# Designing a minibinder for an Arthrobacter Hpt domain

A phenylalanine, its aromatic ring sitting about a helical turn from two glutamates, is the landmark of this site on an Hpt domain-containing protein from Arthrobacter. Every structure and binding outcome here is computed rather than measured.

Target sequence: MQQPILDRAAFSRLVTNLGSFERAASAVSDFTFRLDERILLIEHTVDGSDDHAWRSAVQGLRTAAATAGAGRIAATAAMLLEPGARDAHTARGLIDQLRSDGRVFTLAHSALREELAFASELTSRRRP

Starting minibinder, 63 residues: MSIEERIMRLFKELQQLIDEDSPYPKEVKEEMEKVKKNPSKETLKEALRKIFEIAEKVAEENN

The two are predicted to dock like this:
């Protein structure tokens, strides 16, 4: 079973937990704005001597991605935490996947926001 | 910016993520033409679903 690029159920839970679509959408936008920074930190720490810094960066991404509904990104971050994944060849492939999936997630979220905004507009209009 | 313009922008962003050797460039063009010919509420809503669907498929193929 593959993890979805965007988990709609996770987004629905975020709406419930934060109390509004606007707050949930803002939280996900914050995630997407900071995603490149998070990936760069992981990449920057992969070759360093501080295993704690690297693991902390990866866990931070994993947690933020799970909250935002970025299921594939969260799953890839989990793979980076497995023993041996810090190997330069293995980590590079997973980091490349994070970058690719990040761009797709951002697009998918934008489409979802438009779809939900469009549905909200329809329900607020009078219908014959 | 109208909803139609925002949707066309999303299609263009999707095109930048697609491998030219895949079938998705043609599929995206076809979906964009449907929107241009008939920008009804139903057509626009379907376009958004298609953008999401194609994005998911692109993510699957990038692995």
């Amino acid at each position: 079973m593959q993890q979805p690029i965007l988990d709609r159920a996770a987004f629905s839970r975020l709406v419930t937990n934060l109390g509004s679509f606007e707050r949930a959408a803002s939280a996900v936008s914050d995630f997407t704005f900071r995603l490149d920074e998070r990936i760069l930190l992981i990449e920057h720490t992969v070759d360093g001597s501080d295993d704690h810094a690297w693991r902390s960066a990866v866990q931070g991404l994993r947690t933020a991605a799970a909250t935002a509904g970025a299921g594939r990104i969260a799953a890839t971050a989990a793979m980076l935490l497995e023993p041996g994944a810090r190997d330069a060849h293995t980590a590079r492939g997973l980091i490349d996947q994070l970058r690719s999936d990040g761009r797709v997630f951002t697009l998918a979220h934008s489409a979802l926001r438009e779809e939900l905004a469009f549905a909200s507009e329809l329900t607020s209009r009078r219908r014959p | 910016m109208s909803i139609e313009e925002r949707i066309m922008r999303l299609f263009k962003e999707l095109q930048q993520l697609i491998d030219e050797d895949s079938p998705y460039p043609k599929e995206v063009k076809e979906e964009m033409e449907k929107v241009k010919k008939n920008p009804s509420k139903e057509t626009l809503k379907e376009a958004l679903r298609k953008i999401f669907e194609i994005a998911e498929k692109v993510a699957e193929e990038n692995n």

The binder lays helices 1 and 3 along the target helix bearing that ring, Phe118, and helix 3 also reaches a loop around target Ile5. Each mutant is made from the running best and compared with it. All substitutions are in the binder.

## K41Q, L48R and E60Q

Problem: What do two glutamines and an arginine do in helix 3?

Solution: Computed binding goes down sharply. Lys41 lay against target Phe118 and Leu122, Leu48 lay against target Glu114 and Glu115, and Glu60 was peripheral. The mutant has no reliable placement, and no single substitution can be blamed.

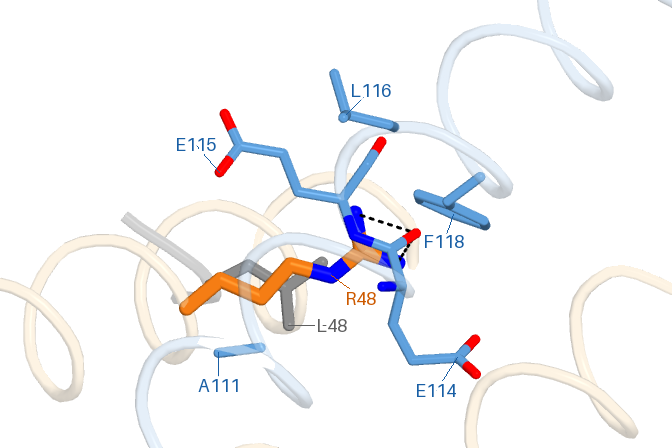
L48R, with the old side chain gray, the new one orange, and target residues including Glu114 and Glu115 blue. Here and below, any dashes link polar atoms that lie close in one sampled model; some don't hold up in repeat predictions, and the text doesn't count them.

## K41P

Problem: How does proline fare in place of this helix 3 lysine?

Solution: It ranks about the same, so the starting design stays. Pro41 keeps the contact with target Leu122, losing both the packing against target Phe118 and the positive charge near target Arg125. Those effects may cancel.

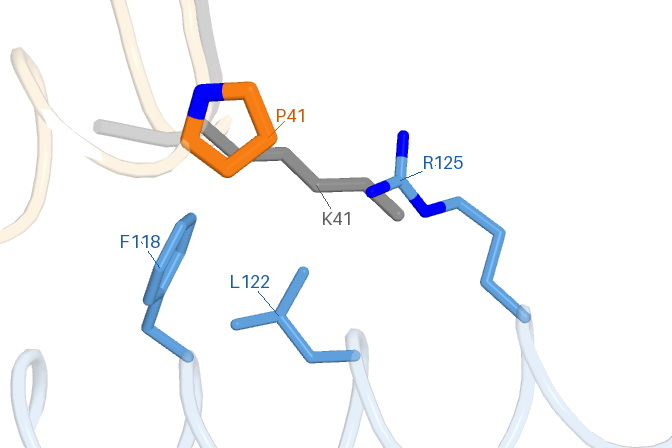
K41P beside target Phe118, Leu122 and Arg125.

## E56G

Problem: What if this helix 3 glutamate becomes glycine?

Solution: Predicted affinity falls steeply. Glu56 rested against target Pro4 and Ile5 and hydrogen-bonded to the latter's backbone. Glycine has no side chain to do this and may loosen the helix, which could explain why no dependable complex emerges.

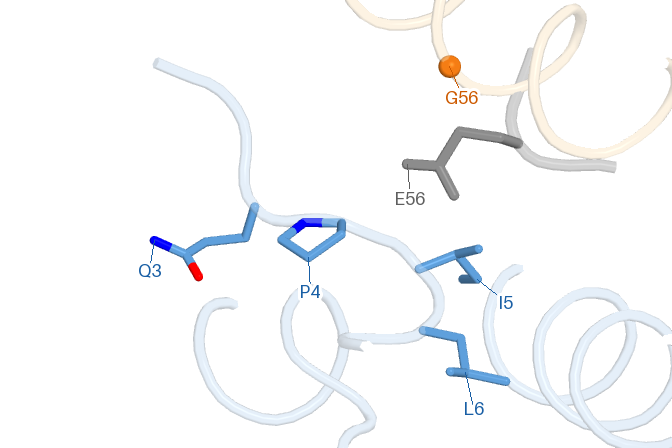
E56G laid onto the earlier pose, near target Pro4 and Ile5.

## F52Q

Problem: What comes of trading a helix 3 aromatic ring for an amide?

Solution: The mutant ranks far better and becomes the running best. Phe52 packed against target Leu6, Arg8 and Ala108, whereas Gln52 hydrogen-bonds to target Arg8 and Glu115 and touches target Ala111 and Leu112. An amide both donates and accepts hydrogen bonds, which probably suits these oppositely charged neighbours. Binder Arg49 also gains a salt bridge to target Glu115, although Ala59 loses its backbone hydrogen bond to target Arg72.

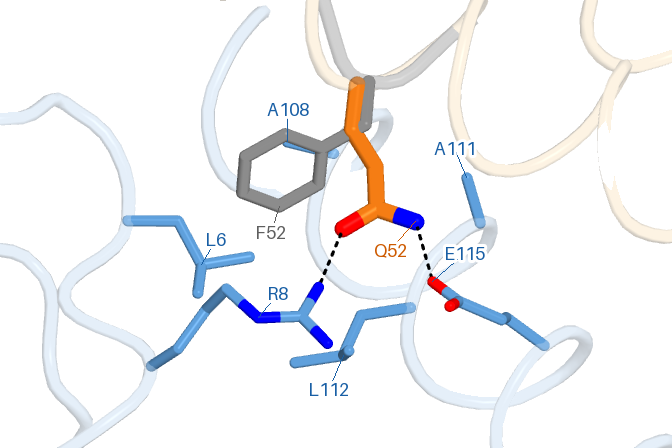
F52Q among target Arg8, Ala111, Leu112 and Glu115.

## R6E

Problem: What follows from reversing this charge in helix 1?

Solution: Computed binding goes far down, leaving the binder's position uncertain. Arg6 formed a salt bridge with target Glu114, so glutamate likely turns attraction into repulsion.

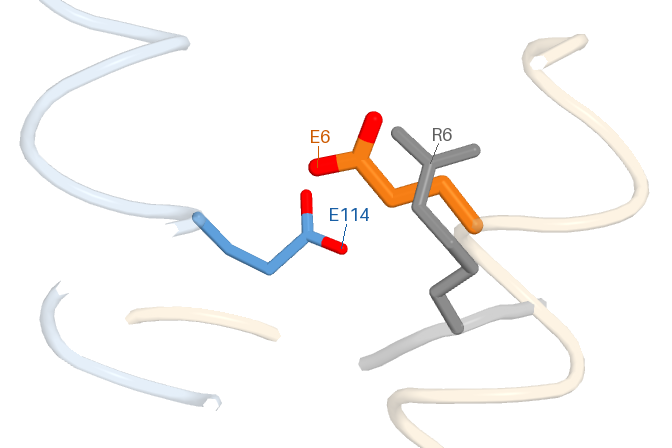
R6E overlaid on the earlier pose beside target Glu114.

## R49E

Problem: How does an arginine-to-glutamate swap play out in helix 3?

Solution: It is inferior by the score. Arg49 paired with target Glu115, despite lying near the positive target Arg8. Glu49 loses that salt bridge and puts two acids close together, the probable source of the cost.

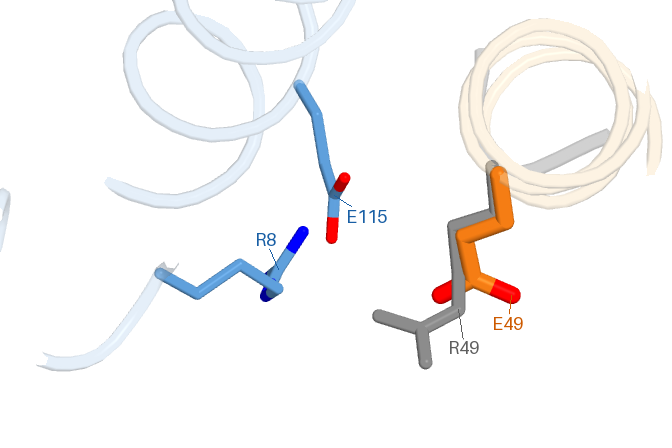
R49E with target Arg8 and Glu115.

## L10T, L48N and Q52N

Problem: What happens with compact polar side chains in helices 1 and 3?

Solution: The mutant ranks far worse and cannot be placed reliably. Leu10 covered target Leu107, Ser110 and Ala111, while Leu48 met target Ala111, Glu114 and Glu115. Their replacements offer less nonpolar surface, and Asn52 may be too short for glutamine's hydrogen bonds, but these effects cannot be separated.

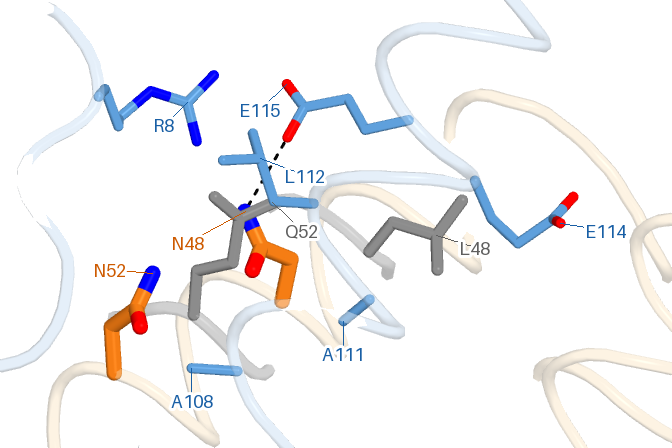
L48N and Q52N near target Arg8, Ala111, Glu114 and Glu115.

## E13D, L14Y and A55L

Problem: How do aspartate and tyrosine in helix 1 combine with leucine in helix 3?

Solution: Predicted affinity falls a long way, with no convincing complex. Leu14 rested on target Leu107, which Glu13 only grazed, and Ala55 skimmed target Val104 and Ala108. Extra bulk at 14 or 55 might hold the helices apart, though neither is tested alone.

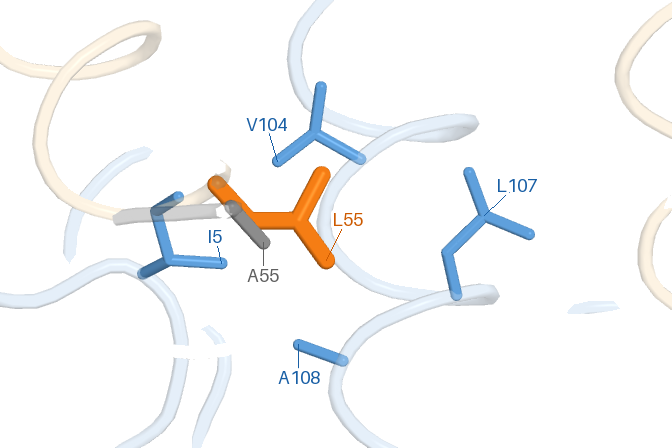
A55L near target Ile5, Val104, Leu107 and Ala108.

## E56I

Problem: What does a branched, nonpolar side chain do at position 56?

Solution: It ranks much worse. Glu56 had its packing and hydrogen bond on the target loop, plus a salt bridge to target Arg72. Ile56 merely brushes target Ile5, and the links from Arg49 to target Glu115 and from Gln52 to target Arg8 also vanish. The glutamate may therefore help position helix 3.

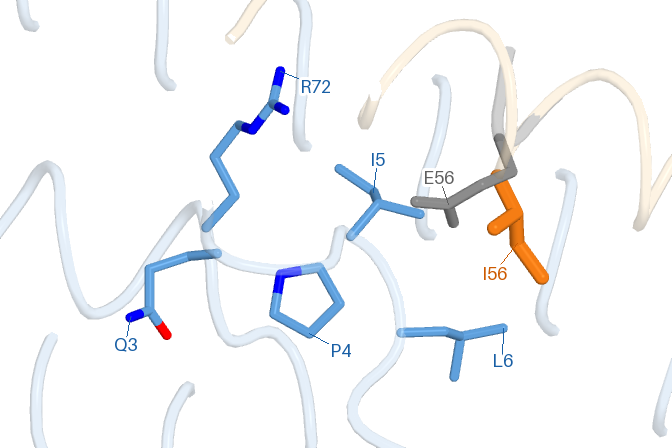
E56I beside target Pro4, Ile5 and Arg72.

## K41D

Problem: What if position 41 carries a negative charge?

Solution: Computed binding goes up, and Asp41 joins the running best. Lys41 touched target Phe118 but sat near the like-charged target Arg125. Aspartate forms a salt bridge with that arginine and packs against target Phe118 and Leu122. Since uncharged proline made little difference earlier, the new attraction probably matters more than simply removing lysine.

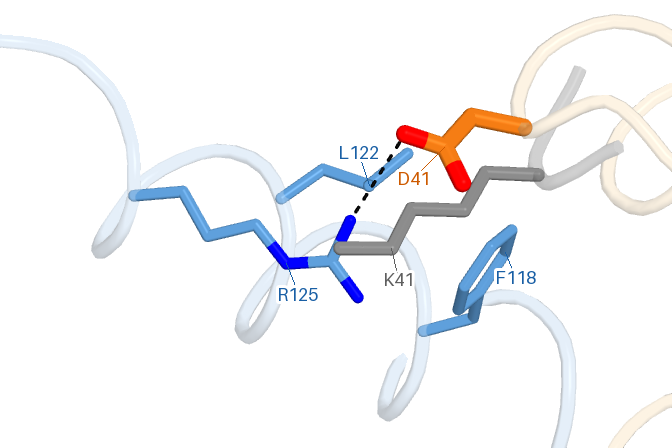
K41D with target Phe118, Leu122 and Arg125.

## I51Q, E56Y and N62K

Problem: How does helix 3 respond to glutamine, tyrosine and lysine together?

Solution: By the score, the mutant is far inferior. Tyr56 touches target Ile5 and Leu6 but lacks glutamate's hydrogen bond and salt bridge. Gln51 scarcely reaches target Ala111, where Ile51 packed, and Lys62 drops asparagine's hydrogen bond to target Ser100. Binder Arg49 loses its salt bridge too. Any of these losses could contribute.

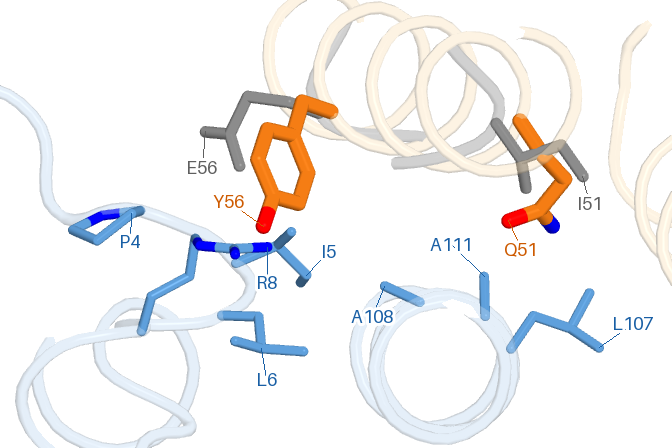
E56Y and I51Q near target Ile5, Leu6, Leu107 and Ala111.

## I3R

Problem: What is the effect of an arginine early in helix 1?

Solution: Predicted affinity is essentially unchanged, and Ile3 stays. Arginine preserves isoleucine's contact with target Phe118 and adds salt bridges to target Glu114 and Glu121. The contacts do not explain why this brings no gain.

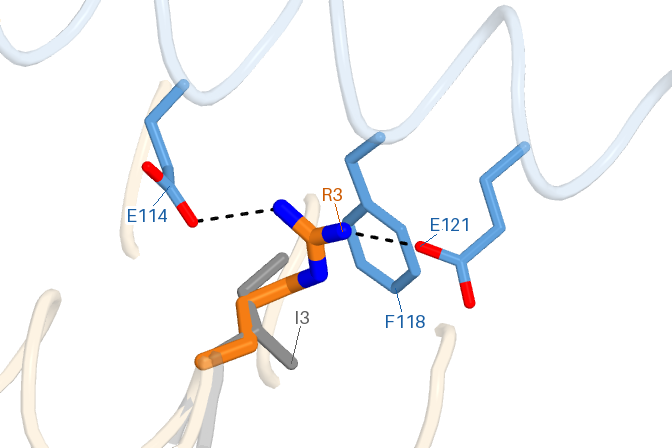
I3R beside target Glu114, Phe118 and Glu121.

## I18V, K45L and N63S

Problem: What results from two loop substitutions plus a leucine in helix 3?

Solution: Predicted affinity rises, and all three are carried forward. Lys45 packed against target Phe118 alone, while Leu45 also covers target Ala119 and Leu122. Position 18 makes no lasting target contact either way, and Ser63 gives up asparagine's hydrogen bond to target Gln97. Broader nonpolar packing is a plausible reason, but no mutant isolates it.

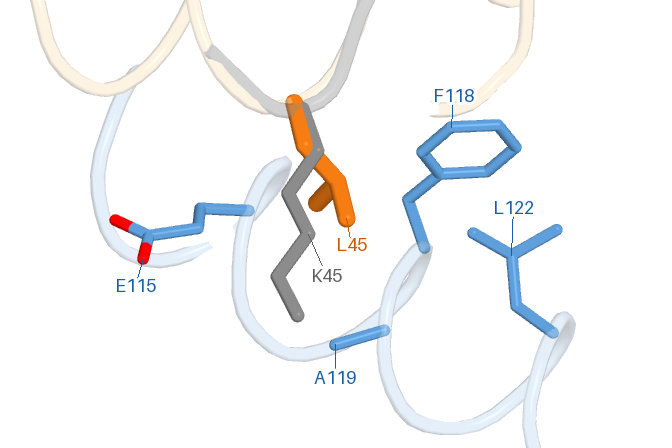
K45L against target Phe118, Ala119 and Leu122.

## L10R, L45A and L48W

Problem: What if three helical leucines become charged, small and aromatic, respectively?

Solution: Computed binding goes down heavily, and no trustworthy arrangement is found. Arg10 brings charge to where leucine met target Leu107 and Ala111, Ala45 has less reach toward target Leu122, and Trp48 may crowd target Glu114 and Glu115. Their individual costs are unknown.

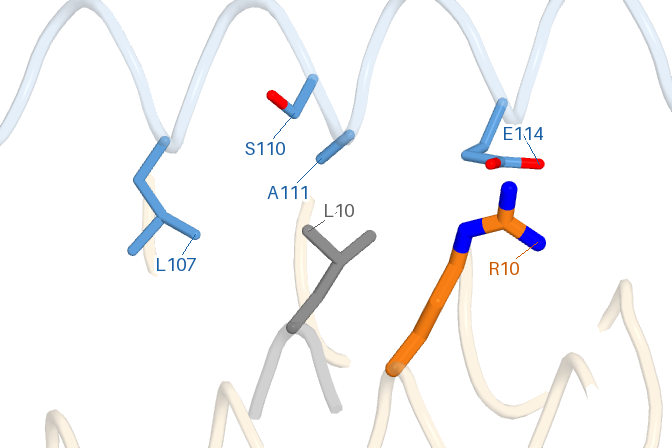
L10R laid onto the earlier pose, near target Leu107, Ser110 and Ala111.

## I3F, Q52Y and A59D

Problem: How do two aromatic rings and an acid fare across helices 1 and 3?

Solution: They rank far worse, with no settled binding mode. Ile3 touched target Phe118, Gln52 bridged target Arg8 and Glu115, and Ala59 sat against target Ile5 and Arg72. Tyrosine may be too large for glutamine's role, echoing the original phenylalanine, but the other substitutions could also be responsible.

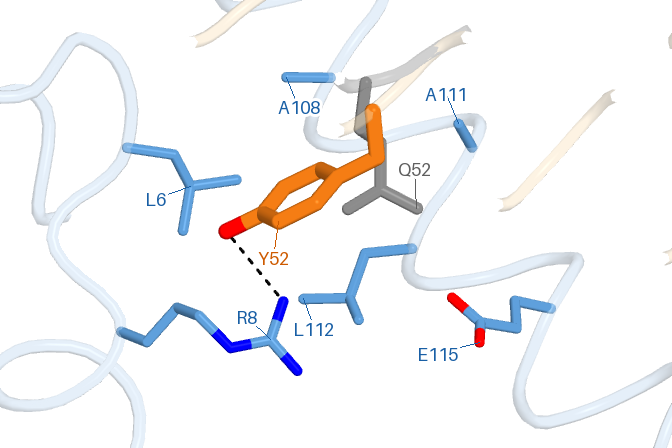
Q52Y among target Arg8, Ala108, Leu112 and Glu115.

## D41M, L48F and A55V

Problem: What do three larger, nonpolar side chains do on helix 3?

Solution: Predicted affinity falls greatly, and the docking becomes uncertain. Methionine cannot keep aspartate's salt bridge to target Arg125. Phe48 and Val55 add bulk where their predecessors approached target Ala111 and Ala108, respectively, so crowding may contribute as well.

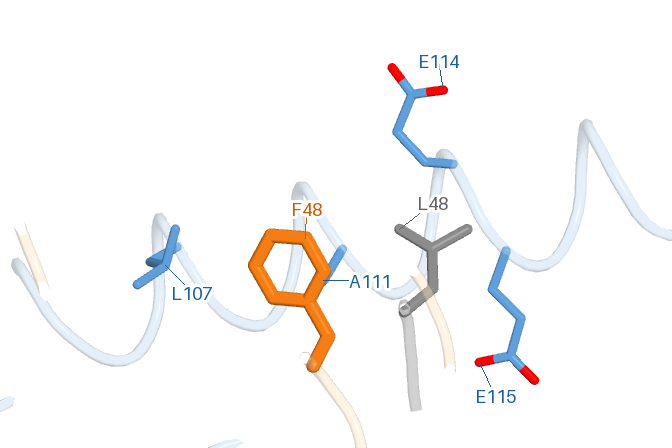
L48F overlaid on the earlier pose, with target Ala111, Glu114 and Glu115.

## L48E

Problem: How does glutamate compare with leucine at position 48?

Solution: It is far inferior by the score and yields no reliable complex. Leu48 lay against target Ala111, Glu114 and Glu115. Leucine can rest on the carbon stems of those glutamates, whereas another acid is likely repelled by their tips.

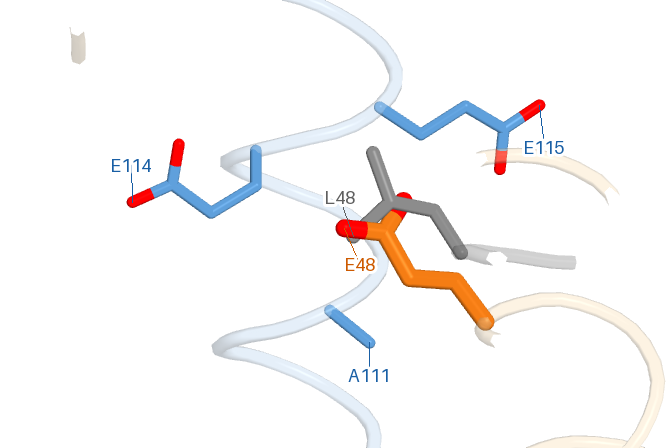
L48E laid onto the earlier pose beside target Ala111, Glu114 and Glu115.

## E60Q

Problem: What happens when this acid late in helix 3 becomes an amide?

Solution: Computed binding holds about level, and Glu60 is retained. Glutamate only grazed target Arg72, and glutamine is similarly slight in its contact with target Gln3 and Arg72. Binder Glu56 loses its packing against target Ile5 without evident cost.

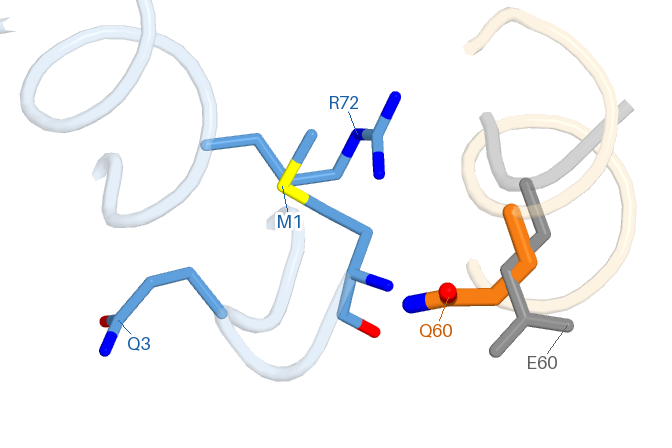
E60Q near target Met1, Gln3 and Arg72.

## What this target wants

The overall best carries I18V, K41D, K45L, F52Q and N63S. It ranks far better than the start, and its interface is predicted with confidence.

Final sequence: MSIEERIMRLFKELQQLVDEDSPYPKEVKEEMEKVKKNPSDETLLEALRKIQEIAEKVAEENS

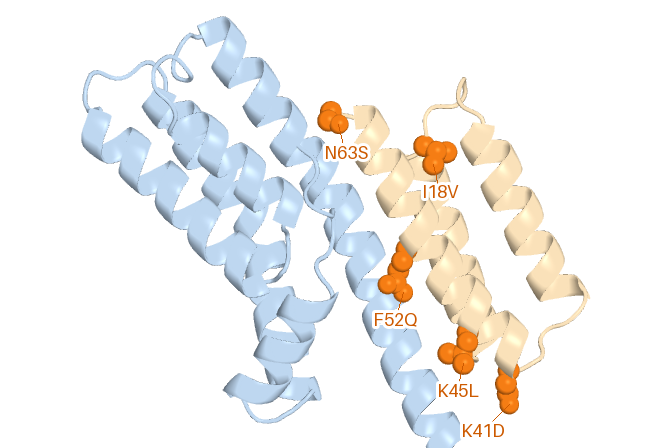
The final complex, with the target pale blue, the binder pale orange and side chains that differ from the start as orange spheres.

The predictions favor a nonpolar strip along the target helix. Binder Leu10, Leu14, Leu17, Leu48 and Ile51 cover the stretch around target Leu107 and Ala111, while binder Ile3, Leu44 and Leu45 gather around target Phe118.

Beside that strip, they favor matched polar partners: glutamine at 52 for target Arg8 and Glu115, glutamate at 56 for the backbone of target Ile5, arginines at 6 and 49 for target Glu114 and Glu115, and aspartate at 41 for target Arg125.

Acids at binder positions 6, 48 or 49 are expected to hurt, as is losing the polar side chain at 56. Added bulk at 48 or 55 also looks risky, although that evidence comes only from combined substitutions.